The target is a DUF2384 domain-containing protein from Azospirillum palustre, possibly just one domain of it.

Target sequence: MDDMVTTDRLAAMSSAEAQSLVDRLVAGRPVLAQALSVMPIQSPHMRYQWLVTSDTVIPGDITPLEAADRHDPTLDEVIVDLARGHGAD

Starting nanobody, numbered sequentially along the chain: QVQLQESGGGLVQAGGSLRLSCKASGIIISRYFMTWYRQAPGKERELVALITPGGTEYTVDSVKGRFTISRDNVQNTVYLEMNNLKPEDTAVYYCNAGRGKFNPDYWGQGTQVTVSS

Backbone model:
């Protein structure tokens, strides 16, 4: 089952619902759990958006979710570093 | 004011080497993904190499073993060492500083690299 949702639907979700969605996407993808553990932003809505939004700083212009599924140790380091900087000021 | 200034481009014969520099001001480069892109005429801009805030280096397959990205955090400067240059490496090379899609990126004006056969 696809755990992807539209922007409008995400905005309507409670924090608990959004957290459940994030947890399902992270399940089975240890690098994403690691990335979220170092991410300054705690909002599950913003965490979901991060997971499913493509980013030019990720080689291939892919999402963190897609990068995790590549099982590439270098891309794993890229997405963890990207997460660490998300919300850091 | 954030500024990225590339230098070190020029005309070089195939097989030659160049070292590009990207001097940054207004940001601390160790907090940014520092990325080199290139764009040849009529082609889309493409990522060439990046260095993450944590120091992880990535280069694309087409230049792997020939290009090396590095940074000097004291001089606030990123480098692209280009060896064994080929005519297909001819492009304008751009320095980019980013923290991901949800944050502003900064771009230099670019430096021309021309590799003659």
């Amino acid at each position: 089952m696809d755990d992807m949702v539209t922007t409008d639907r995400l905005a309507a979700m409670s924090s608990a619902e959004a957290q459940s969605l994030v947890d399902r996407l992270v399940a089975g993808r240890p690098v994403l759990a690691q990335a979220l553990s170092v991410m300054p932003i705690q909002s599950p809505h913003m965490r979901y958006q991060w997971l499913v939004t493509s980013d030019t700083v990720i080689p291939g212009d892919i999402t963190p979710l897609e990068a995790a599924d590549r099982h590439d140790p270098t891309l794993d380091e890229v997405i963890v570093d990207l997460a660490r900087g998300h919300g850091a000021d | 004011q954030v500024q990225l200034q590339e230098s070190g481009g020029g005309l070089v014969q195939a097989g030659g080497s160049l070292r590009l520099s990207c001097k940054a001001s207004g940001i601390i480069i160790s907090r940014y993904f520092m990325t080199w892109y290139r764009q040849a005429p009529g082609k889309e801009r493409e990522l060439v190499a990046l260095i993450t805030p944590g120091g992880t280096e990535y280069t694309v397959d087409s230049v792997k073993g020939r290009f090396t990205i590095s940074r000097d955090n004291v001089q606030n400067t990123v480098y692209l060492e280009m060896n064994n240059l080929k005519p297909e490496d001819t492009a304008v090379y751009y320095c980019n500083a980013g923290r991901g899609k949800f944050n502003p990126d900064y771009w230099g004006q670019g430096t021309q690299v021309t590799v003659s056969s």

Every structure and binding change here was predicted by computer, and none was measured in the lab.

The first mutant was F102I, in the nanobody's CDR3, where the phenylalanine lay against the target's Q49, W50, T53 and H86. It scored above the starting design and became the reference, the design to beat. Isoleucine kept only the contact with H86. A compact hydrophobic side chain may fit here more easily, though the contacts alone did not explain the gain.

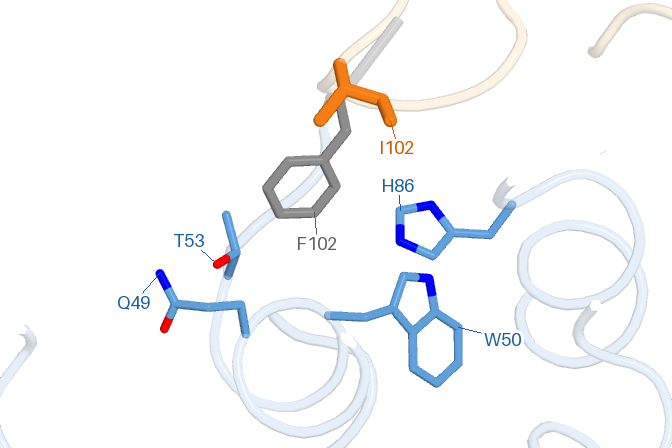
F102I near the target's Q49, W50, T53 and H86, with the old side chain gray, the new one orange and target residues blue. Throughout, dashed lines are the polar contacts of just the one model drawn; the description keeps to bonds found in a majority of the models.

G54A added a methyl group in CDR2, where the glycine's backbone hydrogen-bonded to the target's D81. The mutant scored level with the reference and was set aside. Alanine made the same bond, which needs no particular side chain.

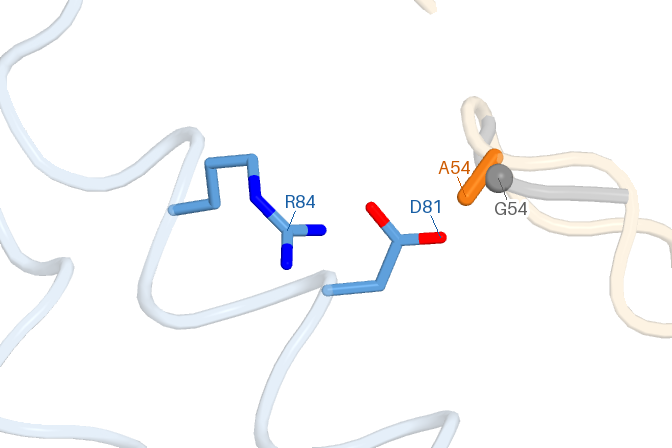
G54A beside the target's D81 and R84.

Y58R replaced a CDR2 tyrosine that rested on the target's P59 and T74. This was predicted to diminish binding sharply. The model could no longer place the nanobody with confidence. Aromatic rings stack well on proline, and a flexible, charged arginine was probably a poor substitute.

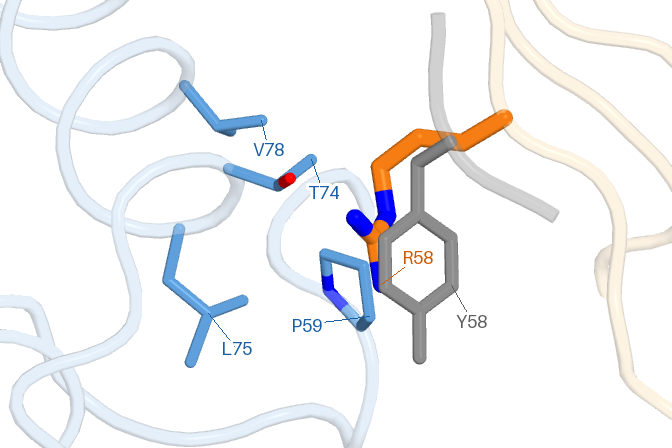
Y58R with the target's P59, T74, L75 and V78.

T52S+R99Y altered two loops. In CDR2, T52 touched the target's V78 and hydrogen-bonded to its D81, while R99 in CDR3 only grazed the target's L82, G85, A88 and D89. The pair scored far below the reference. Serine held D81 but lost V78. Tyrosine leaned on L82 and G85 and bonded to the backbone of D81 and G85, while the binder's K101 left the target's T53. The ring may have displaced CDR3, but this mutant could not separate the two replacements.

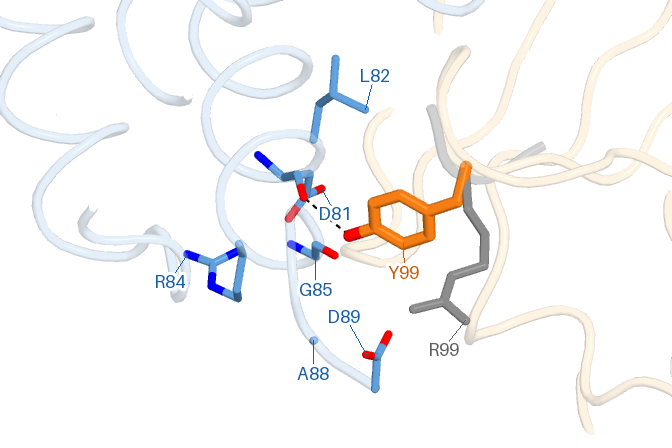
R99Y among the target's D81, L82, R84, G85, A88 and D89.

G54A+G98A combined the earlier alanine, at the backbone bond to the target's D81, with one at a CDR3 glycine that brushed the target's V57. Predicted binding got a boost, and both replacements entered the reference. Their own contacts were unchanged, but the binder's P53 now met D81. Since G54A alone had been neutral, the gain likely came from G98A or the combination, perhaps through stiffer loops.

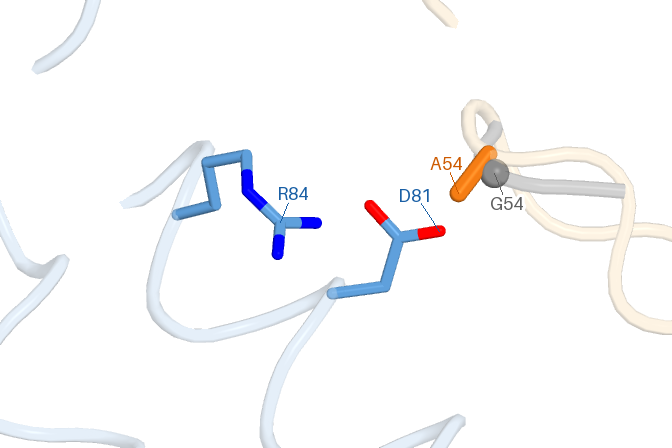
G54A, one of the two replacements, near the target's D81 and R84.

Next came G55A+K101S. The binder's G55 had only a glancing contact with the target's D81, and K101 lay on the target's T53 while bonding through its backbone to D55. Together, the replacements were expected to hurt binding badly. A55 made no lasting contact, S101 kept the backbone bond but lost T53, and the binder's R99 lost a hydrogen bond to the target's A88 backbone. Either the shorter side chain or the loss of glycine's flexibility could have been responsible.

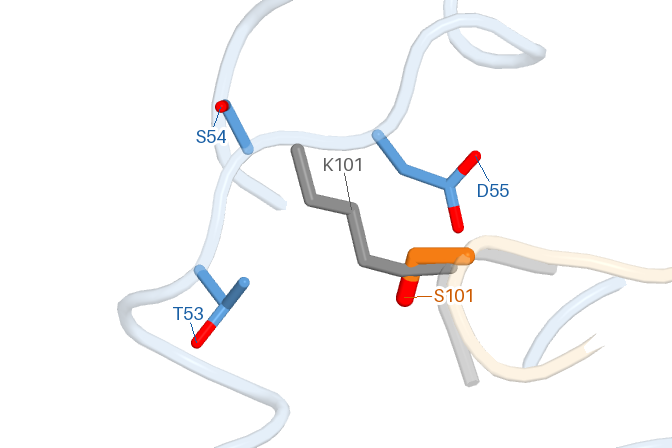
K101S beside the target's T53, S54 and D55.

Y58I put a branched hydrocarbon in place of the ring covering the target's P59 and T74. It scored far below the reference. Isoleucine still touched both residues, and the binder's K101 even gained a hydrogen bond to the target's S54 backbone. Reaching the same neighbors was apparently not enough without tyrosine's flat face or hydroxyl.

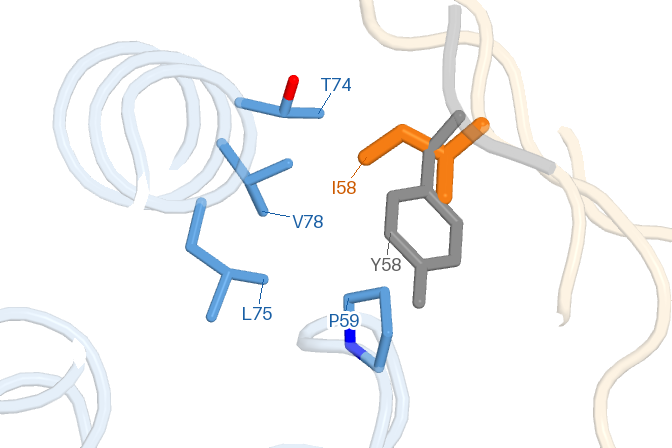
Y58I with the target's P59, T74, L75 and V78.

In P53H, the CDR2 proline resting on the target's D81 became histidine. The prediction was for greatly diminished binding. Histidine stayed against D81 and bonded to its backbone, and the binder's T56 also gained a bond to D81. However, the backbone bonds from A54 to the target's D81 and from K101 to its D55 disappeared. Proline may have held the loop in a shape that supported them.

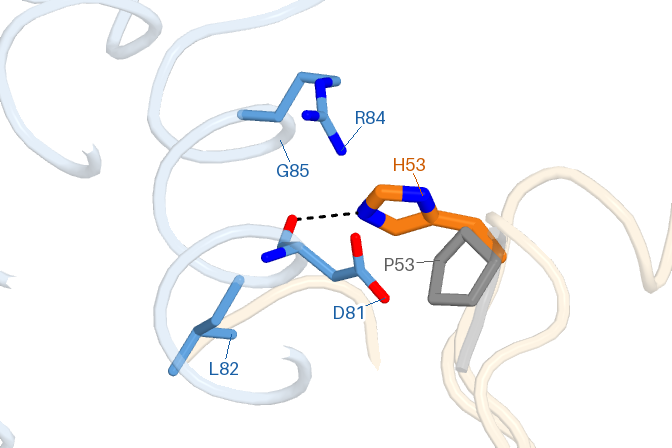
P53H near the target's D81, L82, R84 and G85.

Y58L offered leucine to the target's P59 and T74, the tyrosine's two partners. This mutant fell far below the reference. As with isoleucine, both contacts survived and the binder's K101 bonded to the target's S54 backbone. That two aliphatic shapes fared alike suggested that hydrophobicity alone was insufficient.

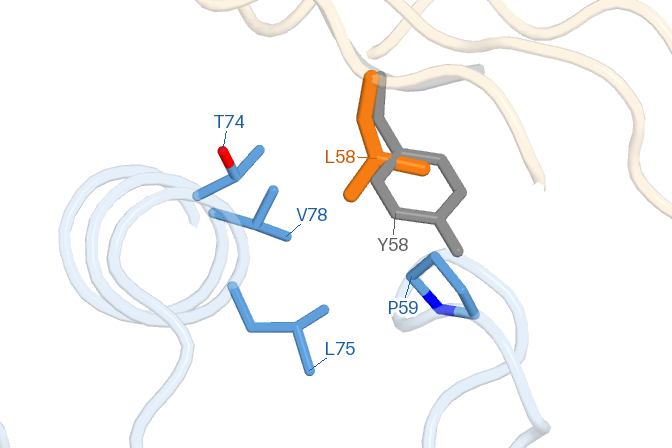
Y58L with the target's P59, T74, L75 and V78.

P53R brought a positive charge to where proline touched the target's acidic D81. It was expected to hurt binding, though less than histidine. Arginine formed a salt bridge with D81 and bonded to its backbone. Meanwhile, the binder's T52 lost its bond to D81, and R99 and I102 let go of the target's A88 and H86. The charge pair seemingly could not pay for disturbing the rest of the interface.

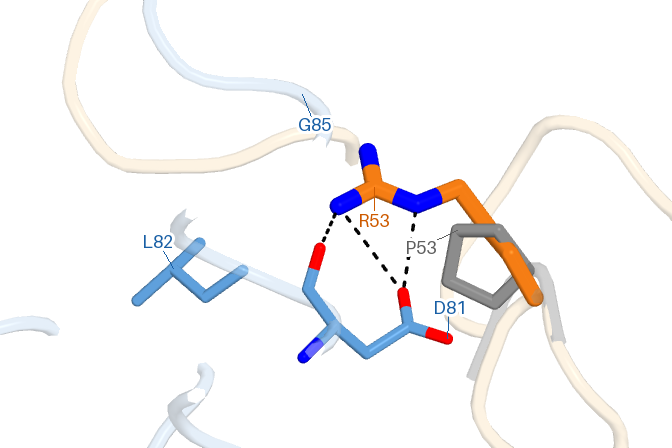
P53R near the target's D81, L82 and G85.

T52S, now on its own, trimmed the threonine that contacted the target's V78 and hydrogen-bonded to D81. No real change in binding was predicted, and the reference stood. Serine lost V78 but kept the bond, so the hydroxyl seemed to matter more than the methyl. That also made R99Y the likelier cause of the earlier pair's drop.

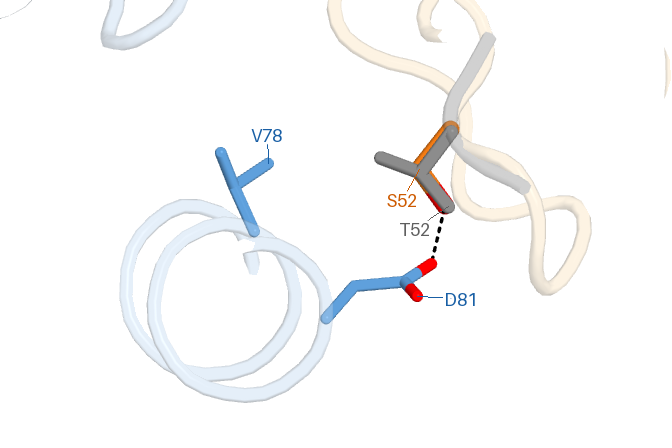
T52S beside the target's V78 and D81.

T56H+K101Y introduced two rings. The binder's T56 had hydrogen-bonded to the target's E77, and K101 had touched the target's T53 and bonded to D55. The mutant scored below the reference. Histidine touched E77 without the bond, and the binder's P53 came away from D81. Tyrosine kept the backbone bond and spread across the target's W50, T53, D55 and H86. The CDR2 losses may have outweighed that broader contact, though neither replacement was tested alone.

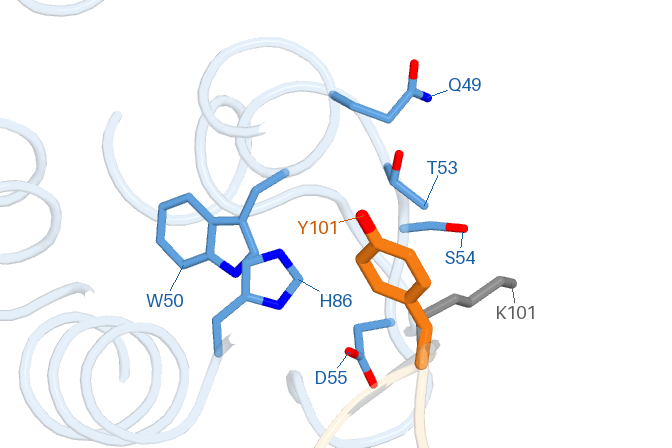
K101Y among the target's Q49, W50, T53, S54, D55 and H86.

Y58A+R99N shortened both the tyrosine on the target's P59 and T74 and the arginine bonded to its A88 backbone. Binding was predicted to diminish steeply, and no reliable arrangement of the complex emerged. Given the other results at binder position 58, losing the ring could have been enough, leaving the effect of R99N unknown.

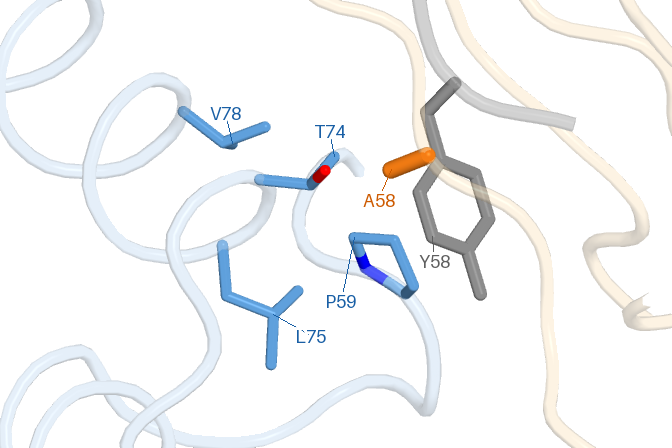
Y58A with the target's P59, T74, L75 and V78.

F33W+P53K enlarged a CDR1 phenylalanine nestled against the target's V57, D81 and L82, and replaced the proline on D81. The result scored far below the reference, with no dependable binding position. Tryptophan may have crowded the site, but the other replacements of this proline had already done poorly alone.

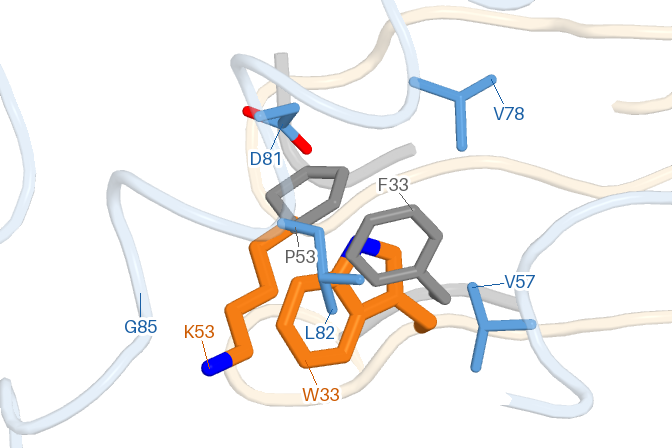
F33W+P53K near the target's V57, V78, D81, L82 and G85.

T52S+E57T changed the threonine at the target's V78 and D81, along with a CDR2 glutamate that skimmed the target's T74. The pair was expected neither to help nor to hurt, and was not kept. Serine again held D81, the binder's F33 picked up V78, and T57 stayed at the margin, where the side chain probably mattered little.

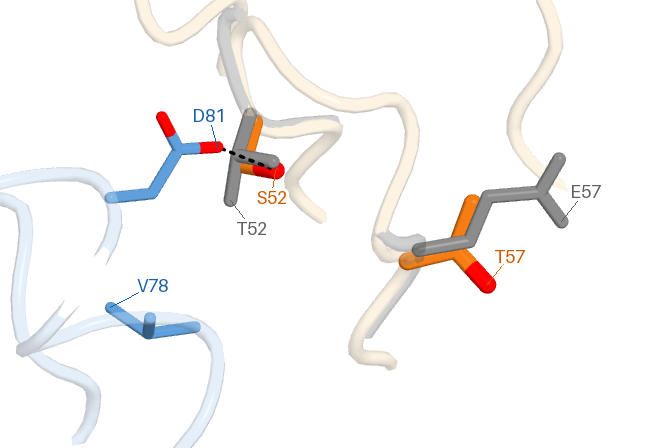
T52S+E57T with the target's V78 and D81.

N103Y changed a CDR3 asparagine that had no consistent contact with the target. It was predicted to boost binding and became the new reference. Tyrosine hydrogen-bonded to the backbone of the target's G85 and G87. Its greater length likely let it reach a loop where glycines leave the backbone exposed.

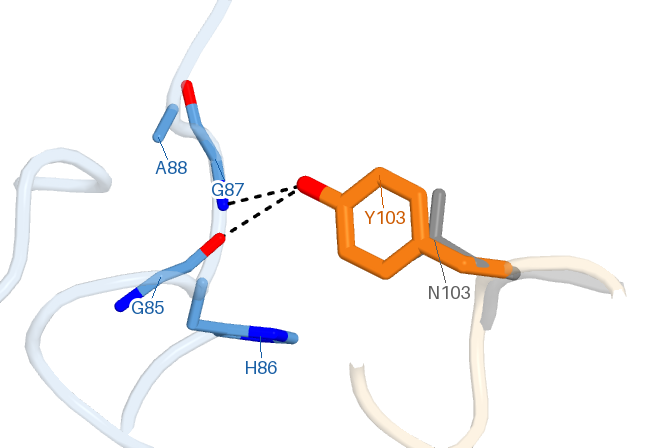
N103Y beside the target's G85, H86, G87 and A88.

Y58D placed a short, acidic side chain where tyrosine now touched the target's P59, T74 and L75. It scored far below the reference. Aspartate retained only T74, and was probably too small and polar to cover this largely nonpolar patch.

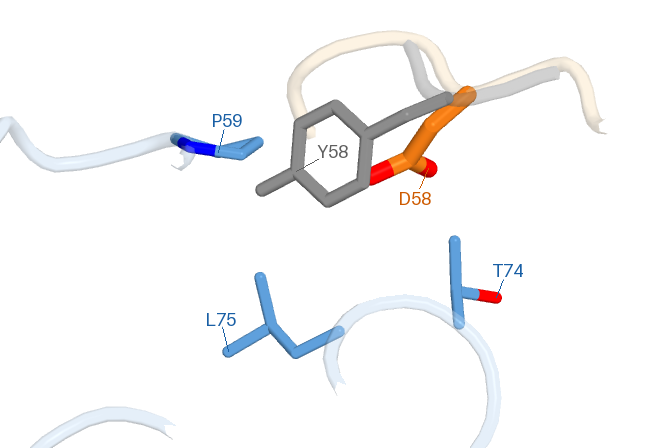
Y58D with the target's P59, T74 and L75.

The best design carried G54A+G98A+F102I+N103Y. It scored far above the start, with a confidently predicted interface.

Final sequence: QVQLQESGGGLVQAGGSLRLSCKASGIIISRYFMTWYRQAPGKERELVALITPAGTEYTVDSVKGRFTISRDNVQNTVYLEMNNLKPEDTAVYYCNAARGKIYPDYWGQGTQVTVSS

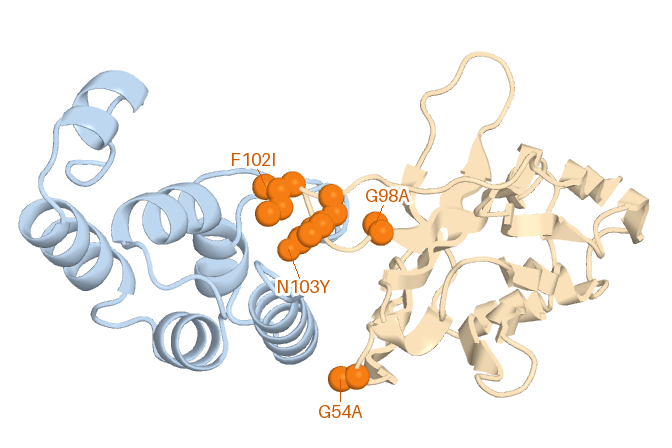
The final complex, with the target pale blue, the binder pale orange and the changed side chains as orange spheres.

Against this target, the predictions favored tyrosine at binder position 58, over the target's P59, T74 and L75. Aliphatic and charged substitutes all fared much worse. Around the target's D81, they favored a compact CDR2, with a small hydroxyl side chain at 52, proline at 53 and a backbone bond from 54. The best design also kept F33 against the target's V57, D81 and L82, L50 on its P59, and T56 bonded to its E77.

In CDR3, the predictions favored isoleucine at 102 against the target's H86 and tyrosine at 103 reaching the backbone of its G85 and G87. Alanine at 98 helped alongside A54. R99 and K101 stayed in place at the target's A88 and T53 to D55, although they were only ever replaced within double mutants. The things to avoid were losing Y58, putting bulky residues at binder position 53 and probably 99, and gaining new contacts at the expense of existing hydrogen bonds.